# Designing a minibinder for an OsmC-like protein

The target is an OsmC-like protein from Actinomycetes.

Target sequence: MIDSSAVAEISRVSVQAAPGRTKLVTVPLDGQVPMGMHGGVAEHYKVPLDTIEPHATTLDYLVGAAAGCLTGTLSGMLAPLGQPTTGGALTSDAEGTIVKDGGVLRIAAIHVRYRLRLAEGVDRAEVERAHDRHTRHCPIAKTIGGCVEITTALETV

Starting binder: DDEDEDDEEYFYYLFYRAIKELKKLRKRLARLREDDDDEEEEIEAIEELMEDIALFLKYLYYYLFQ

Backbone model:
């Protein structure tokens, strides 16, 4: 039961079906995004790839949203240390492991690999401490961490 | 619980580091603005970092002090 005084925001999107197993998802401000089928997800649902225009799947978008949230959380915690994160200074690549679970596909794990261009004068140990603590302050990691294994690694370059 | 207490100590440390870093960046920004050479890219990078720290301080304030 959700106490209405605890509500910080309501997120609203709309979805319409389109040909080729595509859903057109309208998000705030940025408009319409196609979500569809490709790769092993299309194979799982027995969708012949030559009959559709391929698009990123909803699973791809969930992985991307998680990676974006984790990267943003880490960026926020690095700023007090004098470490820039824009301009290519912090980049990330994420991999979601998708499994069959009773005939339903689900994301079992997400791994995010960070690369950070360590700025002059910034203490590596402080950066590593921020990395060790950032996941539990990520809204999406908090939301899905009970059912998706989330791990991260940081390389300084 | 114990993890919450460790995070509070860590976030007090980050609050201190944020204030210290802002002071350092203000001094560096003042020096860059006095130089003859055009260093607009470095000035913009410092200003962006200072904005990021300020946003993080707003988050820390509510986390630590409600």
């Amino acid at each position: 039961m959700i106490d209405s005084s605890a509500v910080a925001e309501i997120s609203r999107v709309s979805v319409q079906a389109a040909p080729g197993r595509t859903k057109l998802v309208t998000v705030p401000l940025d408009g319409q995004v196609p979500m569809g089928m490709h790769g092993g997800v299309a194979e799982h649902y027995k969708v012949p790839l030559d009959t559709i225009e391929p698009h990123a799947t909803t699973l791809d978008y969930l992985v991307g949203a998680a990676a974006g949230c984790l990267t943003g959380t880490l960026s926020g915690m690095l700023a007090p240390l004098g470490q820039p994160t824009t301009g290519g200074a912090l980049t990330s690549d994420a991999e979601g492991t998708i499994v069959k679970d009773g005939g339903v596909l689900r994301i079992a794990a997400i791994h995010v690999r960070y690369r950070l261009r360590l700025a002059e004068g910034v203490d590596r140990a402080e950066v590593e401490r921020a990395h060790d603590r950032h996941t539990r302050h990520c809204p999406i990691a908090k939301t899905i961490g009970g059912c998706v294994e989330i791990t991260t690694a940081l390389e300084t370059v | 619980d114990d993890e919450d207490e460790d995070d509070e100590e860590y976030f007090y440390y980050l609050f201190y580091r944020a204030i210290k870093e802002l002071k350092k960046l203000r001094k560096r920004l003042a020096r860059l603005r006095e130089d003859d050479d055009d260093e607009e890219e470095e000035i913009e990078a410092i200003e962006e970092l200072m904005e990021d720290i300020a946003l993080f301080l707003k988050y820390l304030y509510y986390y630590l002090f409600q």

All structures and outcomes here are model predictions, untested by experiment.

## Step 1: D to L at position 7, F to I at 11, Y to S at 13, E to Q at 21

Q: Binder D7 forms salt bridges with target R133 and R136, while F11 rests on target M77 and H137. Binder Y13 hydrogen-bonds to target E126, and E21 meets target P80 and G82. Should this be considered a gain-of-binding variant?

A: No, predicted binding falls sharply, and no reliable complex emerges. Losing the salt bridges may contribute. The starting design remains the template, the best design so far.

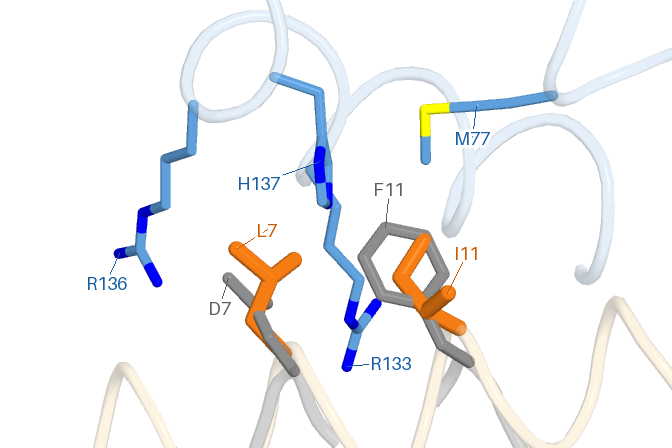
D to L at position 7 and F to I at 11 near target M77, R133, R136 and H137, with old side chains gray, new ones orange and target residues blue. The close-ups each come from a single predicted structure, whose polar contacts are dashed; the discussion ignores those that don't recur across predictions.

## Step 2: Y to H at position 13, E to M at 21, I to V at 53, F to Y at 65

Q: Binder Y13 bonds to target E126, E21 meets target P80 and G82, I53 touches target A79, and F65 has no steady partner. Do these mutations help or harm binding?

A: They are predicted to harm it. Binder H13 only grazes target E126, M21 keeps just target G82, and R17 loses its hydrogen bond to the target's L81 backbone. The lost polar contacts may matter.

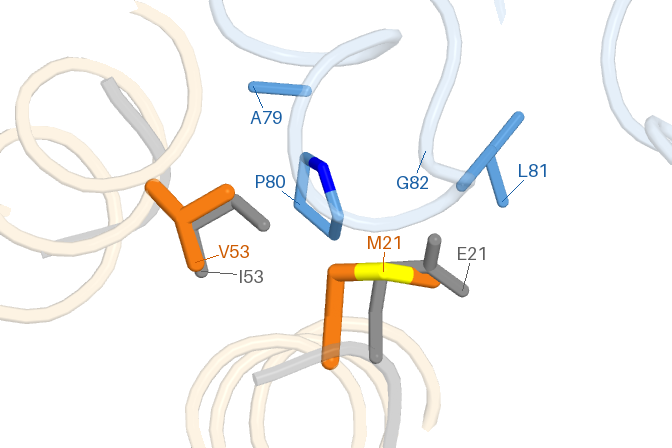
E to M at position 21 and I to V at 53, beside target A79 through G82.

## Step 3: Y to H at position 13, E to M at 21, L to K at 57, K to A at 58

Q: Binder Y13 and E21 engage target E126, P80 and G82, while binder L57 and K58 make no lasting contact. How does affinity change?

A: Predicted affinity is about the same, so the template stays. The contact losses of step 2 recur, and binder K57 and A58 add no contacts, leaving the different outcome unexplained.

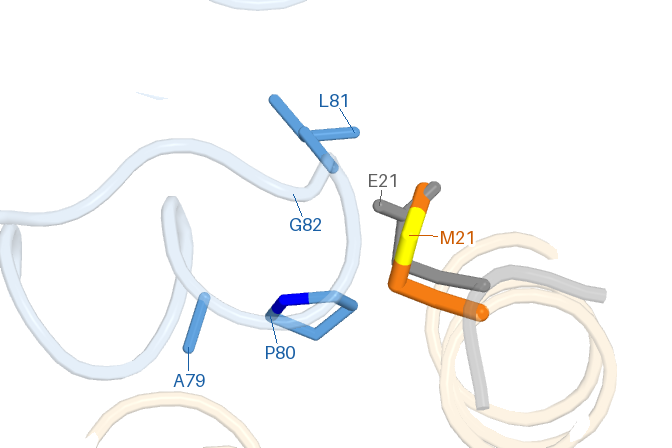
E to M at position 21, beside target A79 through G82.

## Step 4: Y to H at position 13, E to Q at 40, I to V at 53

Q: Binder Y13 bonds to target E126, I53 touches target A79, and E40 has no steady partner. Does this variant gain binding?

A: No, it loses predicted binding. Binder H13 and V53 keep those partners, but R17 loses its bond to target L81. Step 2 also combined H13 and V53, so that pairing may be unfavorable.

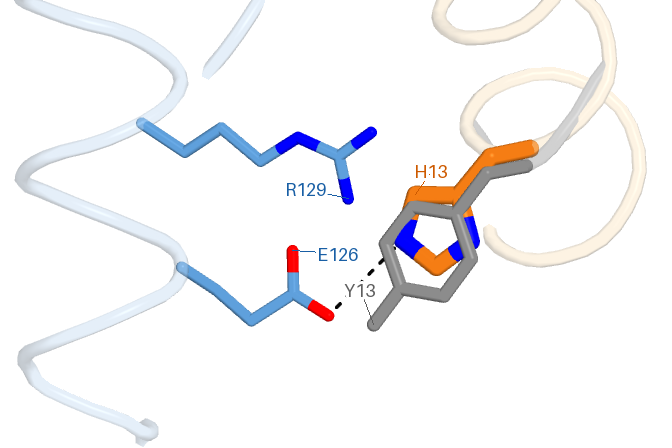
Y to H at position 13, near target E126 and R129.

## Step 5: F to N at position 11, I to Y at 53, F to H at 56, Y to N at 59

Q: Binder F11, I53 and F56 together cover target G76, M77, A79, P80 and H137, the last also brushed by binder Y59. Does replacing them help or harm?

A: It harms predicted binding severely, leaving no dependable pose. Polar replacements probably suit this largely nonpolar patch poorly.

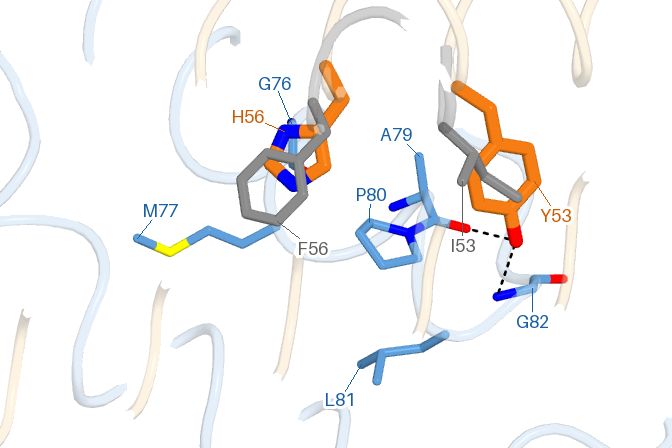
F to H at position 56 and I to Y at 53, near target G76, M77, A79 and P80.

## Step 6: D to T at position 7, L to T at 14, E to N at 21, Y to T at 63

Q: Binder D7 pairs with target R133 and R136, and L14 skims target M77, P80 and L81. Binder E21 meets target P80 and G82, and Y63 rests on target H137. What happens to affinity?

A: It is expected to drop steeply, and the binder cannot be placed reliably. Threonine offers neither aspartate's charge nor leucine's nonpolar reach, which may explain this.

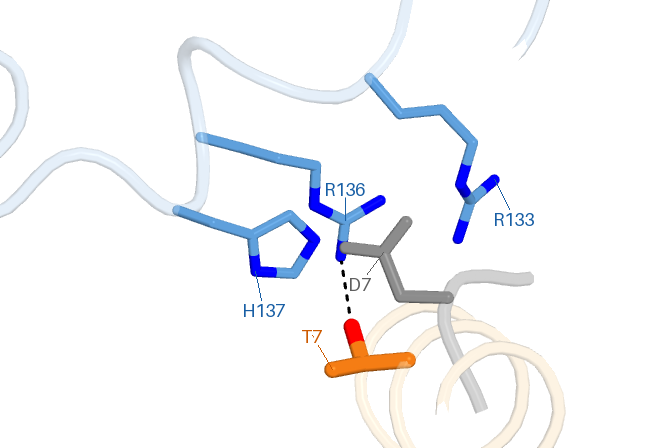
D to T at position 7, near target R133, R136 and H137.

## Step 7: A to F at position 18, E to D at 48, F to L at 56

Q: Binder A18 touches target P80, E48 hydrogen-bonds to target T86, and F56 covers target G76, M77 and P80. Is this a gain-of-binding variant?

A: No, the predicted loss is large and the pose uncertain. Binder F18 may crowd the target's proline, while the smaller D48 and L56 may fall short of their partners.

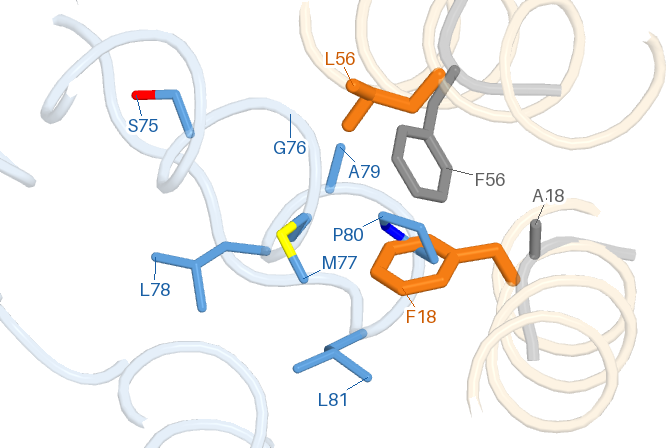
F to L at position 56 and A to F at 18, overlaid on the template's pose beside target S75 through L81.

## Step 8: K to R at position 27, D to Q at 52, L to K at 57

Q: Binder D52 grazes target A79, while K27 and L57 lack steady target contacts. Plainly, do these mutations help or harm?

A: They help predicted binding, and all three enter the template. Binder Q52 lightly touches target A79, T85 and T86, and I53 gains target P80; R27 and K57 stay unengaged. A longer, neutral side chain may suit this uncharged edge, though no mutation is isolated.

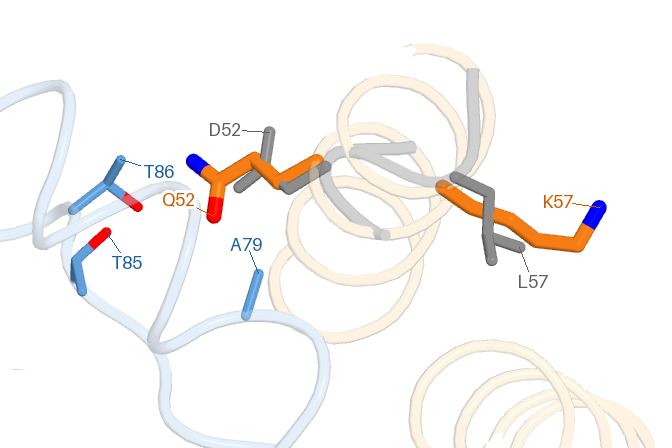
D to Q at position 52 and L to K at 57, with target A79, T85 and T86.

## Step 9: L to F at position 14, R to L at 17, Y to H at 63

Q: Binder L14 now rests on target M77, and Y63 brushes target H137. Binder R17 contacts target P80 and L81 and forms a salt bridge with target E126. How does affinity change?

A: Computed affinity falls greatly, with no trustworthy pose. Leucine cannot replace the salt bridge, and phenylalanine may be too bulky at position 14.

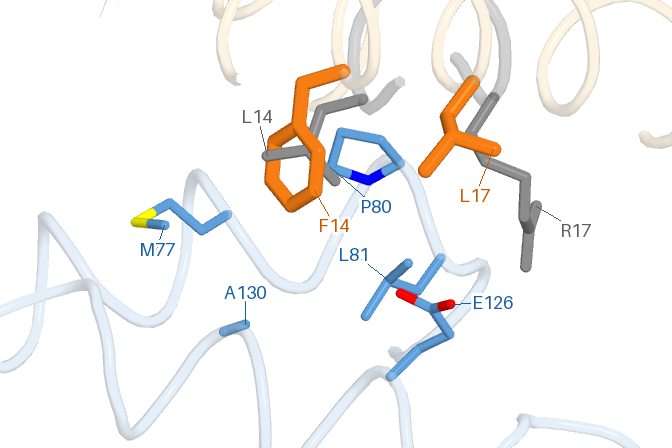
L to F at position 14 and R to L at 17, near target M77, P80, L81 and E126.

## Step 10: R to V at position 17, A to M at 18, E to H at 48, L to Q at 49

Q: Binder R17 pairs with target E126, A18 touches target P80, E48 bonds to target T86, and L49 covers target A79, G82 and P84. Does this variant gain binding?

A: No, predicted binding is far weaker. Binder Q49 bonds to the target's A79 backbone, and M18 and H48 retain packing. However, the bridge to target E126, the bond to T86 and the packing against G82 and P84 vanish, probably outweighing any gains.

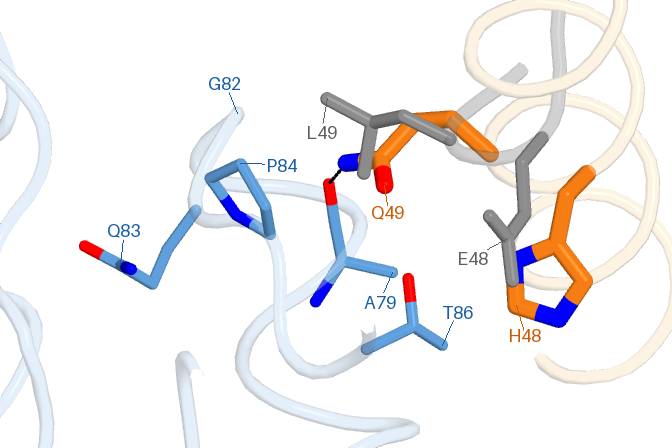
L to Q at position 49 and E to H at 48, near target A79, G82, P84 and T86.

## Step 11: Y to R at position 12, E to Q at 21, I to V at 53, Y to N at 62

Q: Binder E21 touches target G82, I53 meets target A79 and P80, and neither tyrosine has a steady partner. Do the mutations help or harm?

A: They help in the model, and all four join the template. Binder Q21 adds packing and a backbone hydrogen bond at target P80, V53 keeps only target A79, and R12 and N62 remain unengaged. Unlike charged glutamate, glutamine can donate a hydrogen bond to a backbone carbonyl, a plausible contribution.

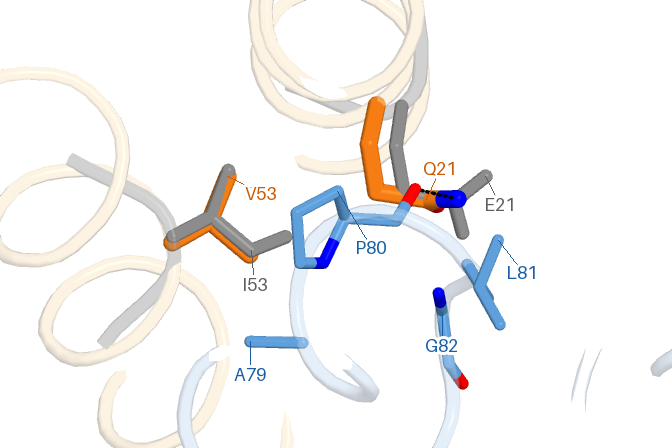
E to Q at position 21 and I to V at 53, beside target A79 through G82.

## Step 12: D to F at position 6, D to K at 7, Q to E at 21, F to I at 56

Q: Both binder aspartates pair with target R133, and D7 also with target R136. Binder Q21 bonds to target P80, and F56 covers target G76, M77 and P80. How does affinity respond?

A: It is predicted to fall sharply. Those salt bridges and the hydrogen bond disappear, and binder I56 misses target M77. Binder K7 touches target H137 but probably repels the nearby arginines.

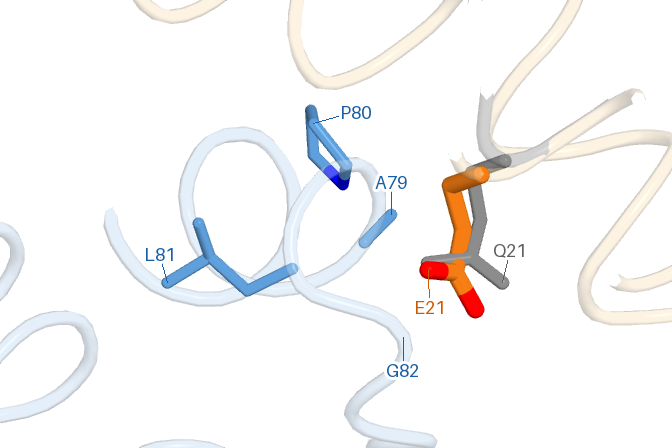
Q to E at position 21, beside target A79 through G82.

## Step 13: D to H at position 7, Y to W at 13, L to Y at 49

Q: Binder D7 bridges target R133 and R136, Y13 bonds to target E126, and L49 covers target A79, G82 and P84. Should this count as a gain-of-binding variant?

A: No, it loses predicted binding. Binder Y49 bonds to the target backbone at A79, G82 and Q83, but H7 lacks the salt bridges and W13 meets target E126 without a hydrogen bond. The new bonds apparently fail to compensate.

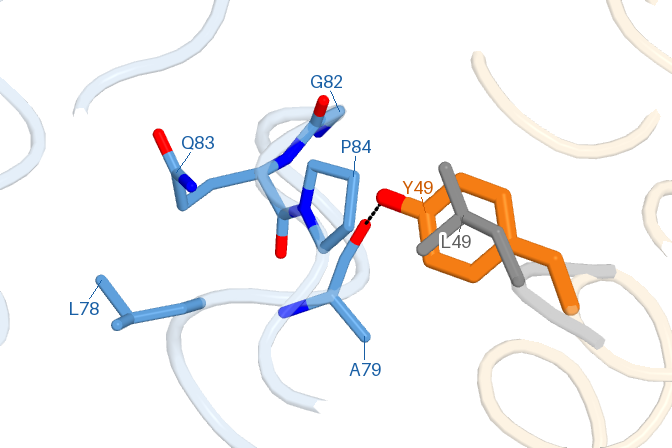
L to Y at position 49, near target A79, G82, Q83 and P84.

## Step 14: D to R at position 6, E to R at 8, F to I at 11, L to A at 60

Q: Binder D6 pairs with target R133, F11 rests on target H137, and E8 and L60 have no lasting partners. Does this set help or harm?

A: It helps predicted binding, and all four mutations enter the template. Binder I11 keeps target H137, D4 gains a salt bridge to target R136, and Y10 adds packing against target A130. These gains may offset binder R6 approaching the like-charged target R133 and D7 losing its hydrogen bond to target H137, but the contacts give no clear explanation.

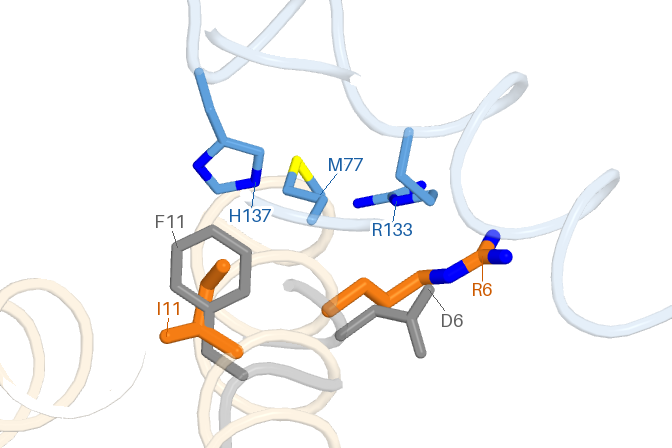
F to I at position 11 and D to R at 6, near target M77, R133 and H137.

## Step 15: D to N at position 7, Y to H at 13, Q to M at 21, E to Q at 40

Q: Binder D7 bridges target R133 and R136, Y13 bonds to target E126, Q21 bonds to target P80, and E40 is unengaged. How does affinity change?

A: Modelled affinity drops. Binder N7 only skims the arginines, H13 loses contact, and M21 packs without a hydrogen bond. A new bridge from binder E3 to target R136 seems insufficient to compensate.

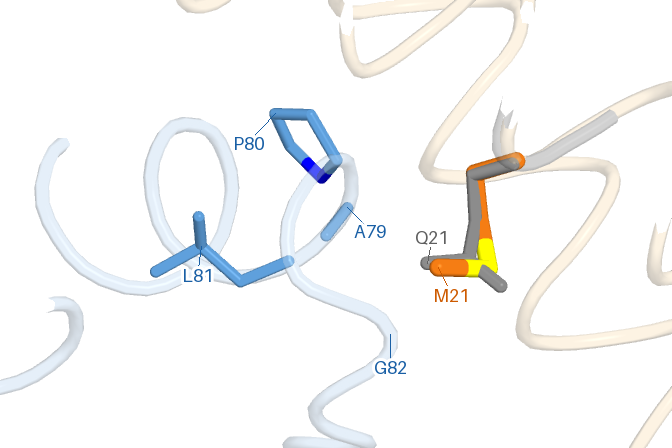
Q to M at position 21, beside target A79 through G82.

## Step 16: D to W at position 7, L to F at 14, R to F at 17, F to H at 56

Q: Binder D7 and R17 supply salt bridges to target R133, R136 and E126, while binder L14 and F56 press against target M77 and P80. Does this variant gain binding?

A: No, the predicted loss is severe, with no credible pose. Bulky rings in place of charged partners probably spoil both fit and electrostatics.

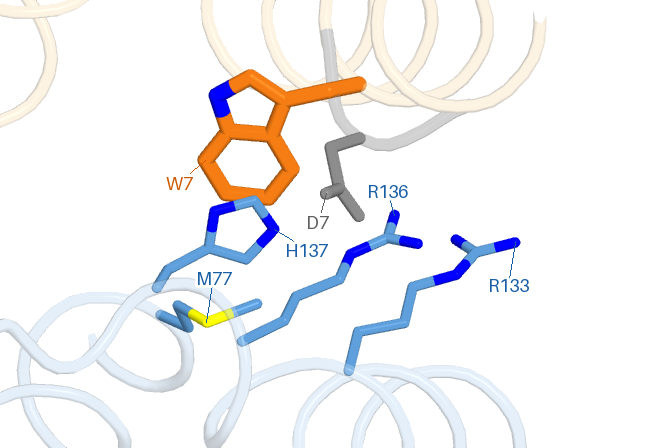
D to W at position 7, near target M77, R133, R136 and H137.

## Step 17: I to T at position 11, Y to K at 13, L to W at 14, L to Y at 49

Q: Binder I11 touches target H137, Y13 bonds to target E126, L14 meets target M77 and P80, and L49 covers target A79, G82 and P84. What happens to affinity?

A: Predicted affinity plunges, and the binder's placement is unresolved. Binder Y49 allowed a pose in step 13, so suspicion falls on the other mutations, perhaps crowding by W14.

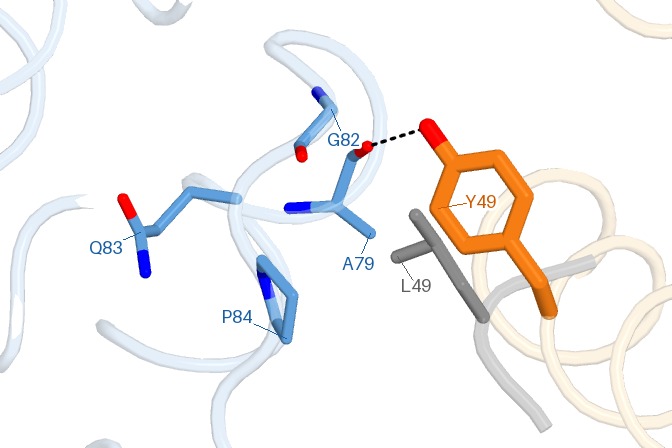
L to Y at position 49, near target A79, G82, Q83 and P84.

## What this target wants from a binder

The best design carries the mutations of steps 8, 11 and 14. Its interface is confidently modelled, and it is predicted to bind far better than the start.

Final binder: DDEDERDREYIRYLFYRAIKQLKKLRRRLARLREDDDDEEEEIEAIEELMEQVALFKKYAYNYLFQ

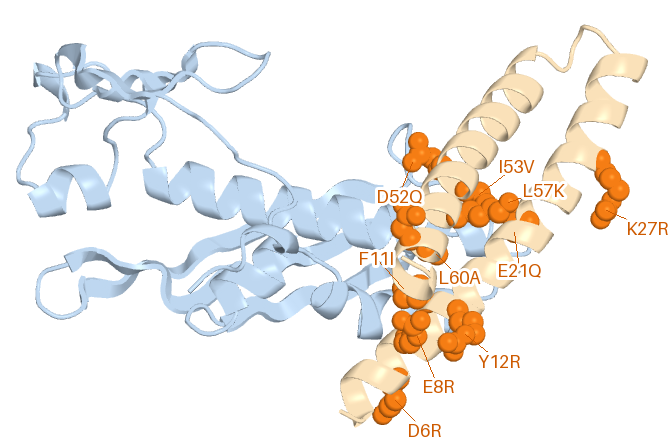
The final complex, with the target pale blue, the binder pale orange and side chains that differ from the start as orange spheres.

Because mutations came in groups, preferences at single positions are inferences. On the binder's first helix, the predictions favor acidic D7, supported by E3 and D4, facing target R133 and R136. They also favor binder Y13 and positive R17 beside target E126, and a hydrogen-bond donor, Q21, at the target's P80 backbone. Binder Y10, never mutated, lies against target M77, R129, A130 and R133.

Across both helices, they favor nonpolar side chains of the right size against the target stretch from G76 to P84: leucine at binder positions 14 and 49, small A18, valine or isoleucine at 53, and aromatic F56. Binder I11 and Y63 cover target H137.

The predictions argue against removing the charge at binder position 7 or 17, enlarging 14 or 18, replacing F56, or trading salt bridges for extra backbone hydrogen bonds.